Substitutions in a nanobody against a Clostridium Spo0E family protein

Our target is an aspartyl-phosphate phosphatase Spo0E family protein from Clostridium: MYLPQKYINKEKYMNLKLRIINKELESLRALLHFLLNHKDPTDKMVVCCSQQLDEVIVKYQKIKATCKKAA

Our starting nanobody is: QVQLQESGGGLVQAGGSLRLSCTTSGRTSNYYAMSWFRQAPGEEREFVGAIALLIGSTDYADSVKGRFTISRDNAKNTFYLQMNSLKTEDTAVYYCAAFNLSDADPNAGPDYWGQGTQVTVSS

Folding the sequences together gives this model.
């Protein structure tokens, strides 16, 4: 049997999404720190990583704000 | 539309290893996470681990951390669950699933599920 429904155990999936996104944030911050130790802040790789981090932060904040209201 | 197909399940002795595969068809964005869940008879489906597609960050349930590893092969559109040091309590049906991390709805679960593959760990 499989579970095709998107909303089974709503609280469980809410916490999982935040955990997964937080791991992405940790990884992006670590990568940015590594790049800044080896490259100038204006380097394309540094700028790209910083932009990706900003995007992930926005996603995290949106989900977290929605979780507070659902609680 | 994305379709997920698991393979690699089977019977293995405790202490052994097994690798599950999840092949994807169709296209996901970089803002998805590919995840593994498992369900033992009479139990609720539980999270095992995930790999977020933006930079490949992984997360694991405490019960499998250090023993299981998720990886990907983009050329084959395939995600793997490498299971080492298997225990009898790892016996379950394993499901591949895709989370949309851009979906701000906190109640939304995975958009897509595979049909599951059985893993049986004997003592």
């Amino acid at each position: 049997m499989y579970l095709p429904q998107k909303y089974i155990n709503k609280e469980k999936y809410m916490n999982l999404k935040l955990r997964i996104i937080n791991k992405e944030l940790e990884s992006l911050r670590a990568l940015l720190h590594f790049l800044l130790n080896h490259k100038d802040p204006t380097d394309k790789m540094v700028v790209c990583c910083s932009q990706q981090l900003d995007e992930v932060i926005v996603k995290y904040q949106k989900i977290k704000a929605t979780c507070k209201k659902a609680a | 539309q994305v379709q997920l197909q698991e393979s690699g399940g089977g019977l293995v002795q405790a202490g052994g290893s097994l690798r599950l595969s999840c092949t994807t068809s169709g296209r996901t964005s970089n803002y998805y996470a590919m995840s593994w869940f498992r369900q033992a008879p009479g139990e609720e489906r539980e999270f095992v681990g995930a790999i977020a597609l933006l930079i490949g960050s992984t997360d694991y349930a405490d019960s499998v951390k250090g023993r299981f590893t998720i990886s990907r092969d983009n050329a084959k559109n395939t995600f793997y669950l490498q299971m080492n040091s298997l225990k009898t309590e790892d016996t379950a049906v394993y499901y591949c699933a895709a989370f949309n991390l851009s979906d701000a709805d906190p109640n939304a679960g995975p958009d897509y599920w595979g049909q599951g593959t059985q893993v049986t760990v004997s003592s």

The site is helical. The target offers hydrophobic side chains, including Tyr13, Leu16 and Ile20, among charged ones such as Lys17, Arg19 and Glu24. The nanobody meets them mainly with its CDR2 and CDR3 loops and part of its framework. Numbering runs sequentially along each chain, without an antibody scheme. Every structure and outcome here is a computed prediction, and none was measured in an assay. We compare each mutant with the incumbent, the best design so far.

1. Pro106Val, in CDR3, ranks about the same as the start. Proline rests against target Thr66, and valine keeps that contact while reaching target Met14. Meanwhile, binder Phe47 loses touch with target Arg19. Gain and loss may cancel, and we keep proline.

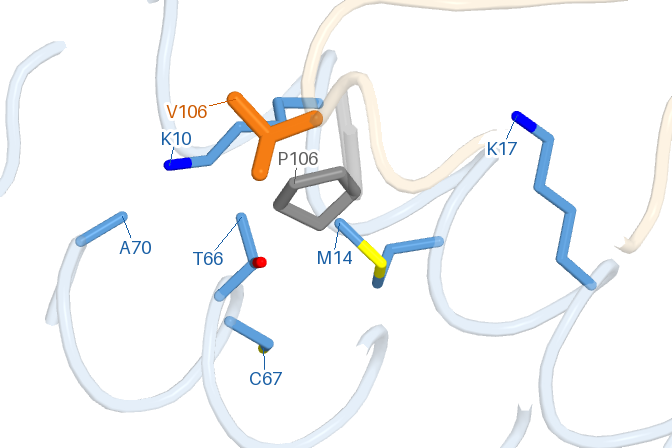
Pro106Val is shown near target Met14 and Thr66, with the old side chain gray, the new one orange and target residues blue. The close-ups each come from a single predicted structure, whose polar contacts are dashed; the text counts only contacts that most of the models share.

2. Asp59Arg in CDR2, together with Asp103Leu in CDR3, ranks far worse. In the incumbent, Asp59 forms a salt bridge with target Arg19, and Asp103 makes a backbone hydrogen bond to target Lys17. The mutant cannot be placed reliably on the target. Bringing two arginines together is a plausible cause, but this pair alone cannot apportion the blame.

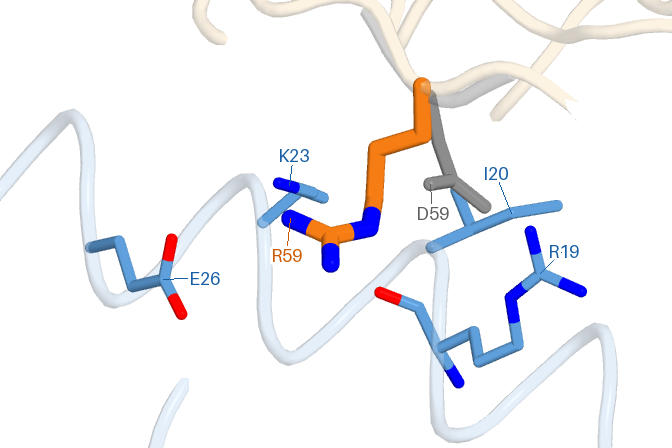
Asp59Arg is shown near target Arg19 and Lys23, with the mutant laid onto the earlier design's pose.

3. Ser57Trp in CDR2, paired with Asp105Pro in CDR3, ranks worse. The serine hydrogen-bonds to target Glu24 and Ser27, while the aspartate has a backbone hydrogen bond to target Lys17. No dependable arrangement emerges for the mutant. Tryptophan might crowd the helix, or proline might distort the loop. Neither is kept.

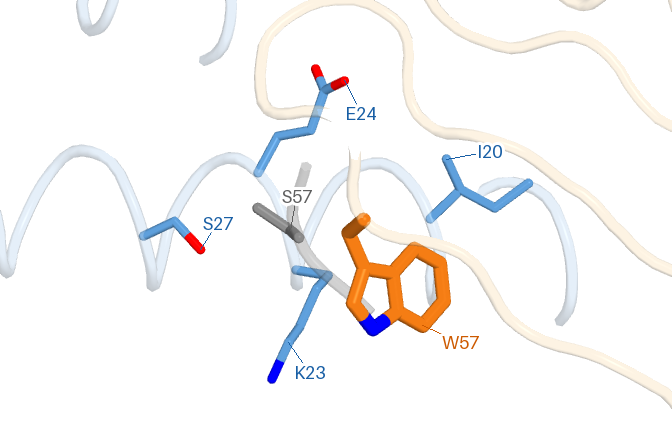
Ser57Trp appears with target Lys23, Glu24 and Ser27.

4. With Phe99His, in CDR3, the design ranks far worse. Phenylalanine lies against target Tyr13, Leu16, Lys17 and Ile20, a largely hydrophobic patch. The mutant's placement is uncertain, but we can infer that a smaller, more polar ring is a poor match for that surface.

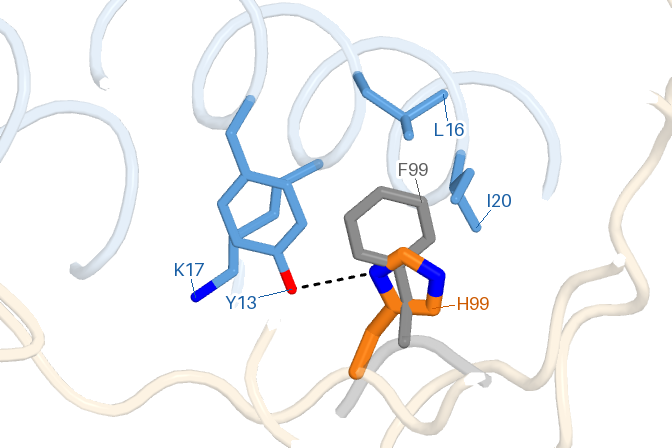
Phe99His is drawn among target Tyr13, Leu16, Lys17 and Ile20.

5. Asp59Arg on its own ranks worse. Aspartate pairs with target Arg19 and lies against target Lys23, so arginine would bring positive charge to an already positive spot. Repulsion is our inference, since the modelled complex is unreliable. The drop is smaller than for mutant 2, suggesting that Asp103Leu added a cost there.

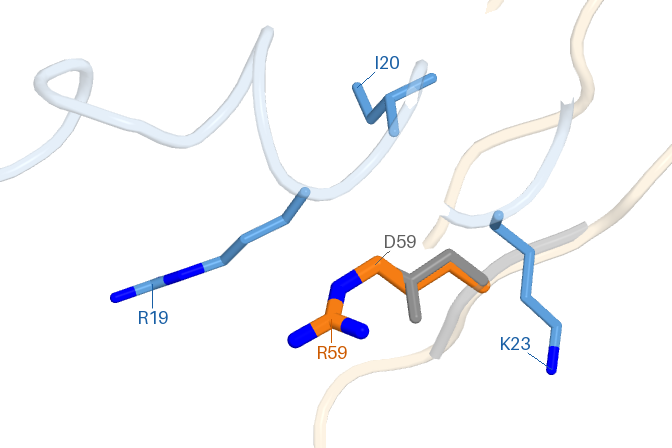
Asp59Arg appears beside target Arg19, Ile20 and Lys23.

6. Ser57Tyr, in CDR2, ranks worse. Serine fits close against target Lys23 and Glu24, hydrogen-bonding to the latter and to target Ser27. We have no trustworthy contacts for tyrosine, but its hydroxyl sits beyond a large ring, probably too far out to do the same job. The start remains the incumbent.

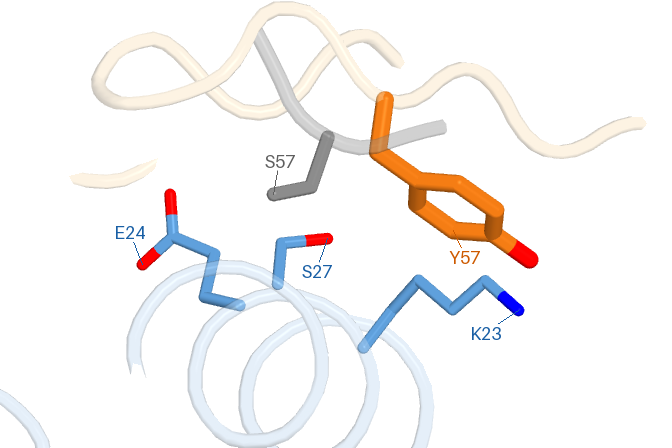
Ser57Tyr is shown with target Lys23, Glu24 and Ser27.

7. Asn107Tyr, in CDR3, ranks better. Asparagine leans only on target Lys10. Tyrosine keeps that contact and extends to target Met14 and Thr66, although binder Phe47 parts from target Arg19. The broad ring probably helps by covering nonpolar surface that the short amide leaves open. This mutant becomes the incumbent.

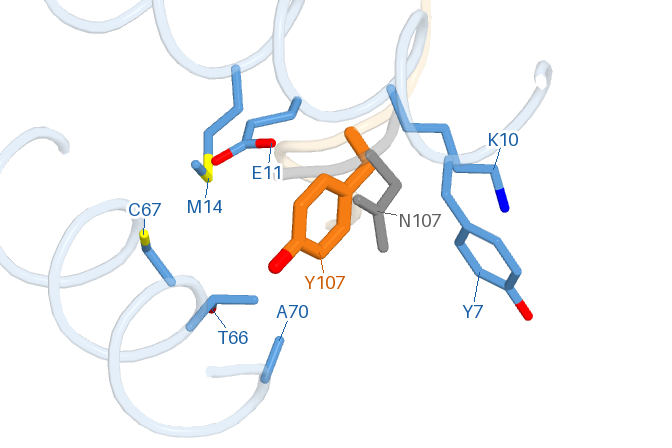
Asn107Tyr is drawn near target Lys10, Met14 and Thr66.

8. Gly109Lys, further along CDR3, ranks worse than the new incumbent. Glycine just grazes target Tyr13, and lysine finds no lasting partner. Neighboring contacts shift: a backbone hydrogen bond to target Lys17 passes from binder Ala108 to Asp103, and binder Pro106 meets target Cys67. The loop may need glycine's flexibility, or the lysine-rich target may disfavor more positive charge.

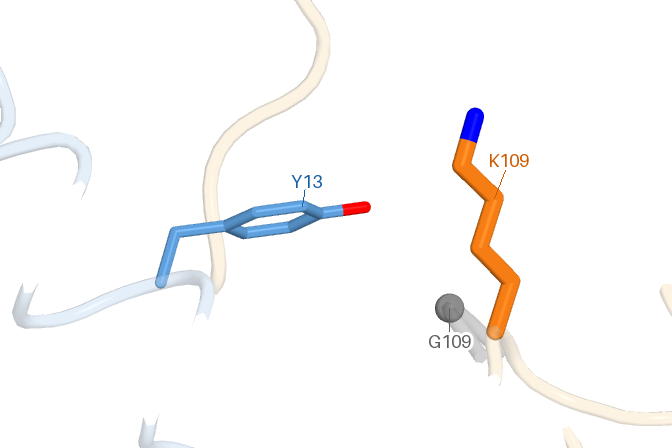
Gly109Lys appears with target Tyr13.

9. Combining Leu54Val and Thr58Trp in CDR2 gives a mutant that ranks far worse. The leucine only brushes target Glu24, Leu28, Gln52 and Val56, and the threonine scarcely reaches target Lys23. These light contacts do not explain so large a drop, and the mutant has no reliable placement to inspect. Both substitutions are dropped.

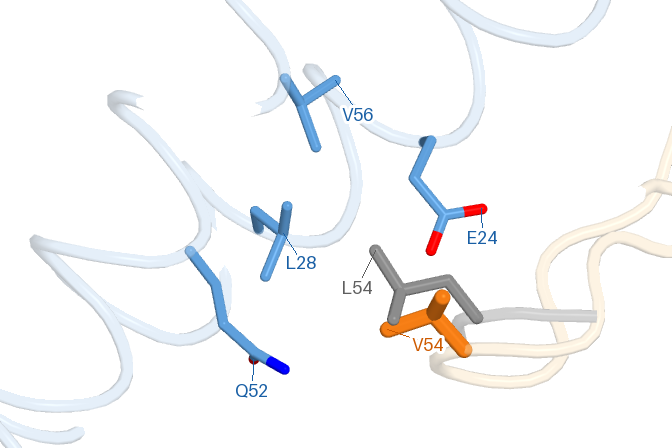
Leu54Val is shown among target Glu24, Leu28, Gln52 and Val56.

10. Ile55Thr, also in CDR2, ranks better. Isoleucine touches target Ser27 and Leu28 and makes a backbone hydrogen bond to target Glu24. Threonine sits against target Glu24 and Leu28 without that bond, and binder Ser57 also loses its hydrogen bond to the glutamate. The contacts alone do not explain the gain, though a smaller, neutral, polar residue may suit this mixed surface. We carry Thr55 forward with Tyr107.

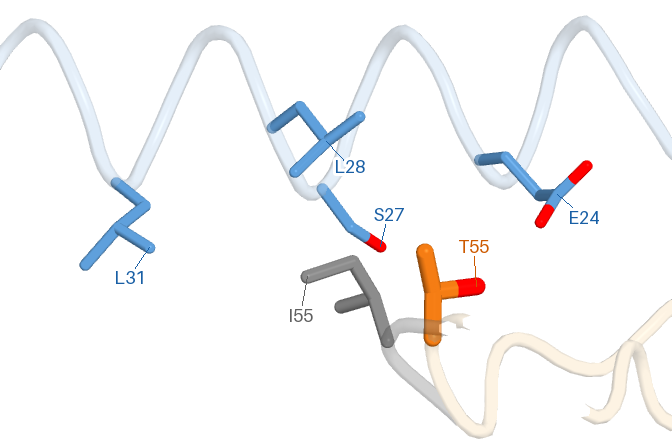
Ile55Thr is drawn beside target Glu24, Ser27 and Leu28.

11. Phe99Val, in CDR3, ranks worse. In this incumbent, the ring contacts target Tyr13, Leu16 and Lys17. Valine holds the latter two but loses the tyrosine, with mixed gains and losses elsewhere. Taken with the histidine mutant, this suggests that the position needs both hydrophobic character and reach.

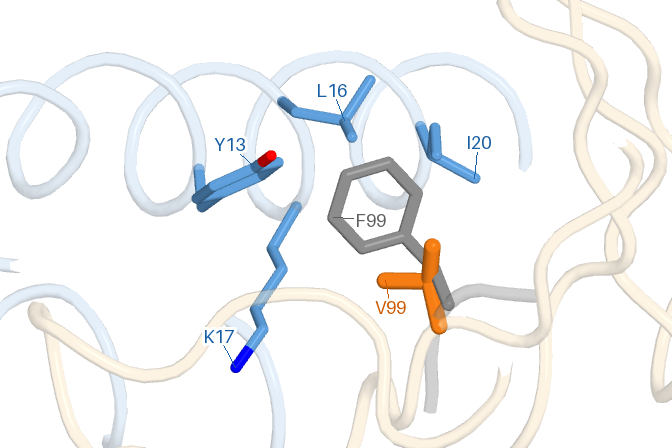
Phe99Val appears among target Tyr13, Leu16, Lys17 and Ile20.

12. The pair Ala52Lys in CDR2 and Tyr107Val in CDR3 ranks far worse. Alanine sits against target Glu24, and tyrosine against target Lys10 and Met14. The mutant's contacts are too uncertain to read. Lysine may be too long despite its complementary charge, and valine may cover less than the ring did, but we cannot separate their effects.

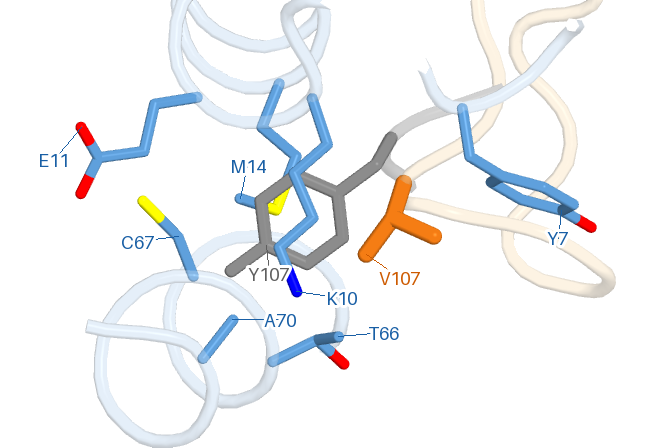
Tyr107Val is shown near target Lys10, Met14 and Thr66.

13. Ser57Tyr, now in the design carrying Thr55 and Tyr107, ranks far worse. Here serine hydrogen-bonds to target Ser27 and the backbone of target Lys23, and touches target Lys23 and Glu24. Tyrosine merely rests on target Ser27. A new contact between binder Tyr31 and target Glu55 does not rescue it. Again, the position seems too tight for a ring.

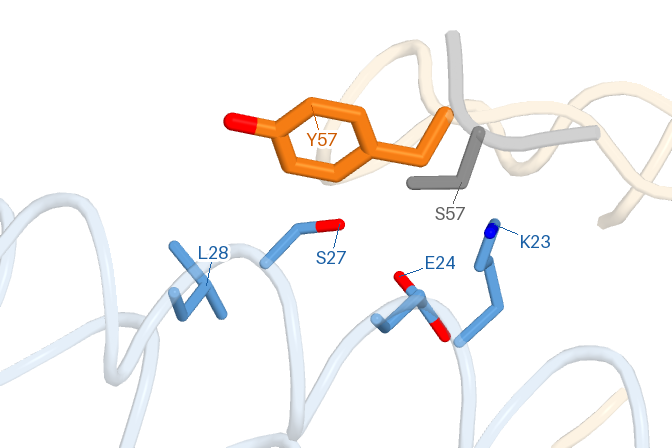
Ser57Tyr is drawn with target Lys23, Glu24, Ser27 and Leu28.

14. Thr28Leu in CDR1, together with Ala52Ser in CDR2, ranks better. Binder position 28 has no persistent target contact before or after. Serine keeps alanine's contact with target Glu24 and adds a hydrogen bond to it. Binder Leu54 settles against target Glu24 and binder Thr55 against target Ser27, while binder Ser57 gives up its hydrogen bonds. The new hydroxyl is a plausible explanation, but neither substitution is tested alone. Both enter the incumbent.

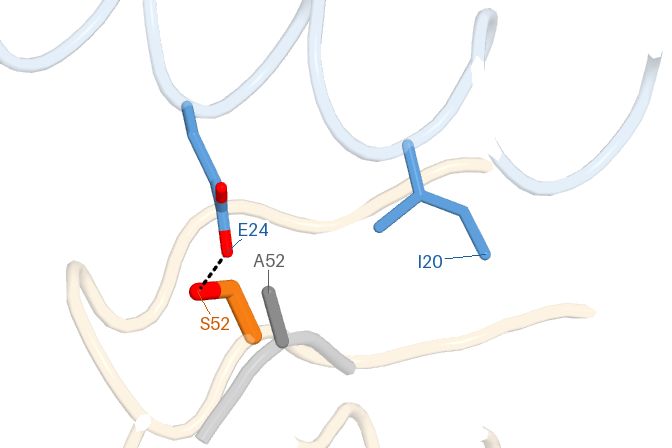
Ala52Ser appears beside target Ile20 and Glu24.

15. With Thr55Asp, in CDR2, the design ranks worse. Threonine lies against target Glu24, Ser27 and Leu28. Aspartate gains a hydrogen bond to that serine, but loses the leucine and puts negative charge beside the glutamate. Binder Phe99 also loses target Ile20, among other shifts. Repulsion and lost packing probably outweigh the new bond, and threonine stays.

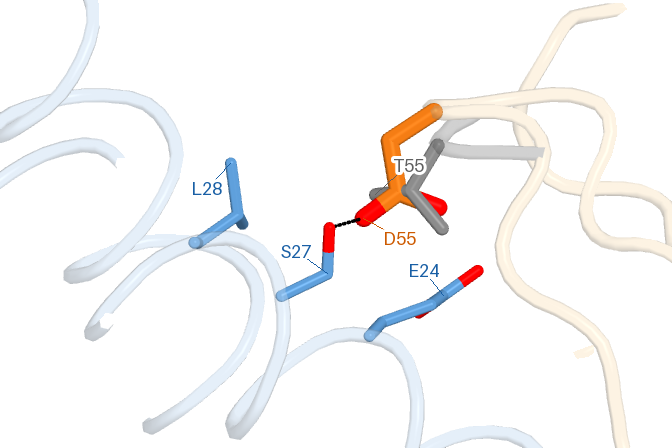
Thr55Asp is shown with target Glu24, Ser27 and Leu28.

16. Tyr31Asp, in CDR1, ranks level with the incumbent. Although tyrosine contacts target Glu55 and Lys59 in the start, it has no stable partner by this stage, and neither does aspartate. That may explain the tolerance, despite some shifting contacts in CDR3. We keep tyrosine.

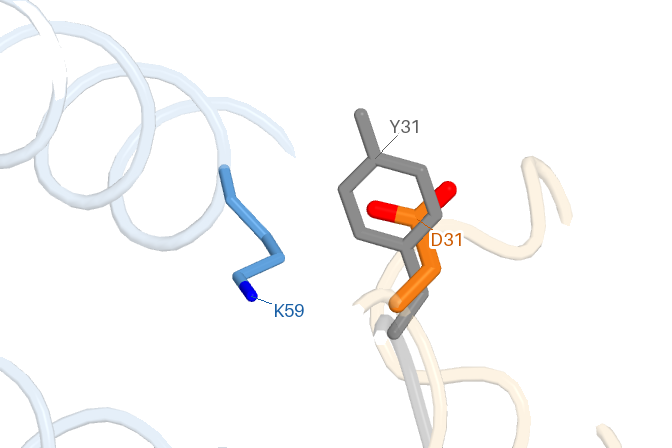
Tyr31Asp is drawn with target Lys59.

The best design overall is mutant 14, carrying Thr28Leu, Ala52Ser, Ile55Thr and Asn107Tyr. It ranks far better than the start, and its interface is predicted with moderate confidence.

Its sequence is: QVQLQESGGGLVQAGGSLRLSCTTSGRLSNYYAMSWFRQAPGEEREFVGAISLLTGSTDYADSVKGRFTISRDNAKNTFYLQMNSLKTEDTAVYYCAAFNLSDADPYAGPDYWGQGTQVTVSS

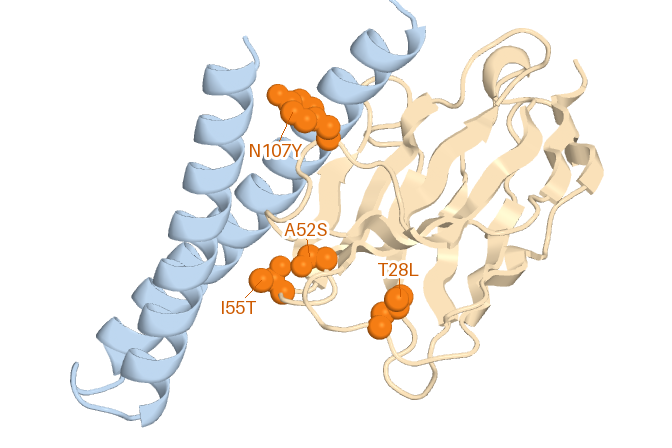
The whole final complex shows the target in pale blue and the binder in pale orange, with side chains that differ from the start as orange spheres.

So what does this target want from a binder? In CDR3, the predictions favor aromatic rings: Phe99 on the target's Tyr13, Leu16 and Ile20 patch, and Tyr107 across target Lys10, Met14, Thr66 and Ala70. Binder Ala33, Phe37, Phe47, Ala50 and Leu101 add hydrophobic contacts, though none was varied, and the CDR3 backbone hydrogen-bonds to target Lys17.

In CDR2, the predictions favor an acidic Asp59 opposite target Arg19, and small, neutral, polar side chains along the target's Lys23 to Leu28 stretch: Thr55, Ser57 and Ser52, the last supported only alongside Thr28Leu. They disfavor positive charge at binder position 59, negative charge at 55, a bulky ring at 57, a smaller or more polar residue at 99, and lysine in place of Gly109.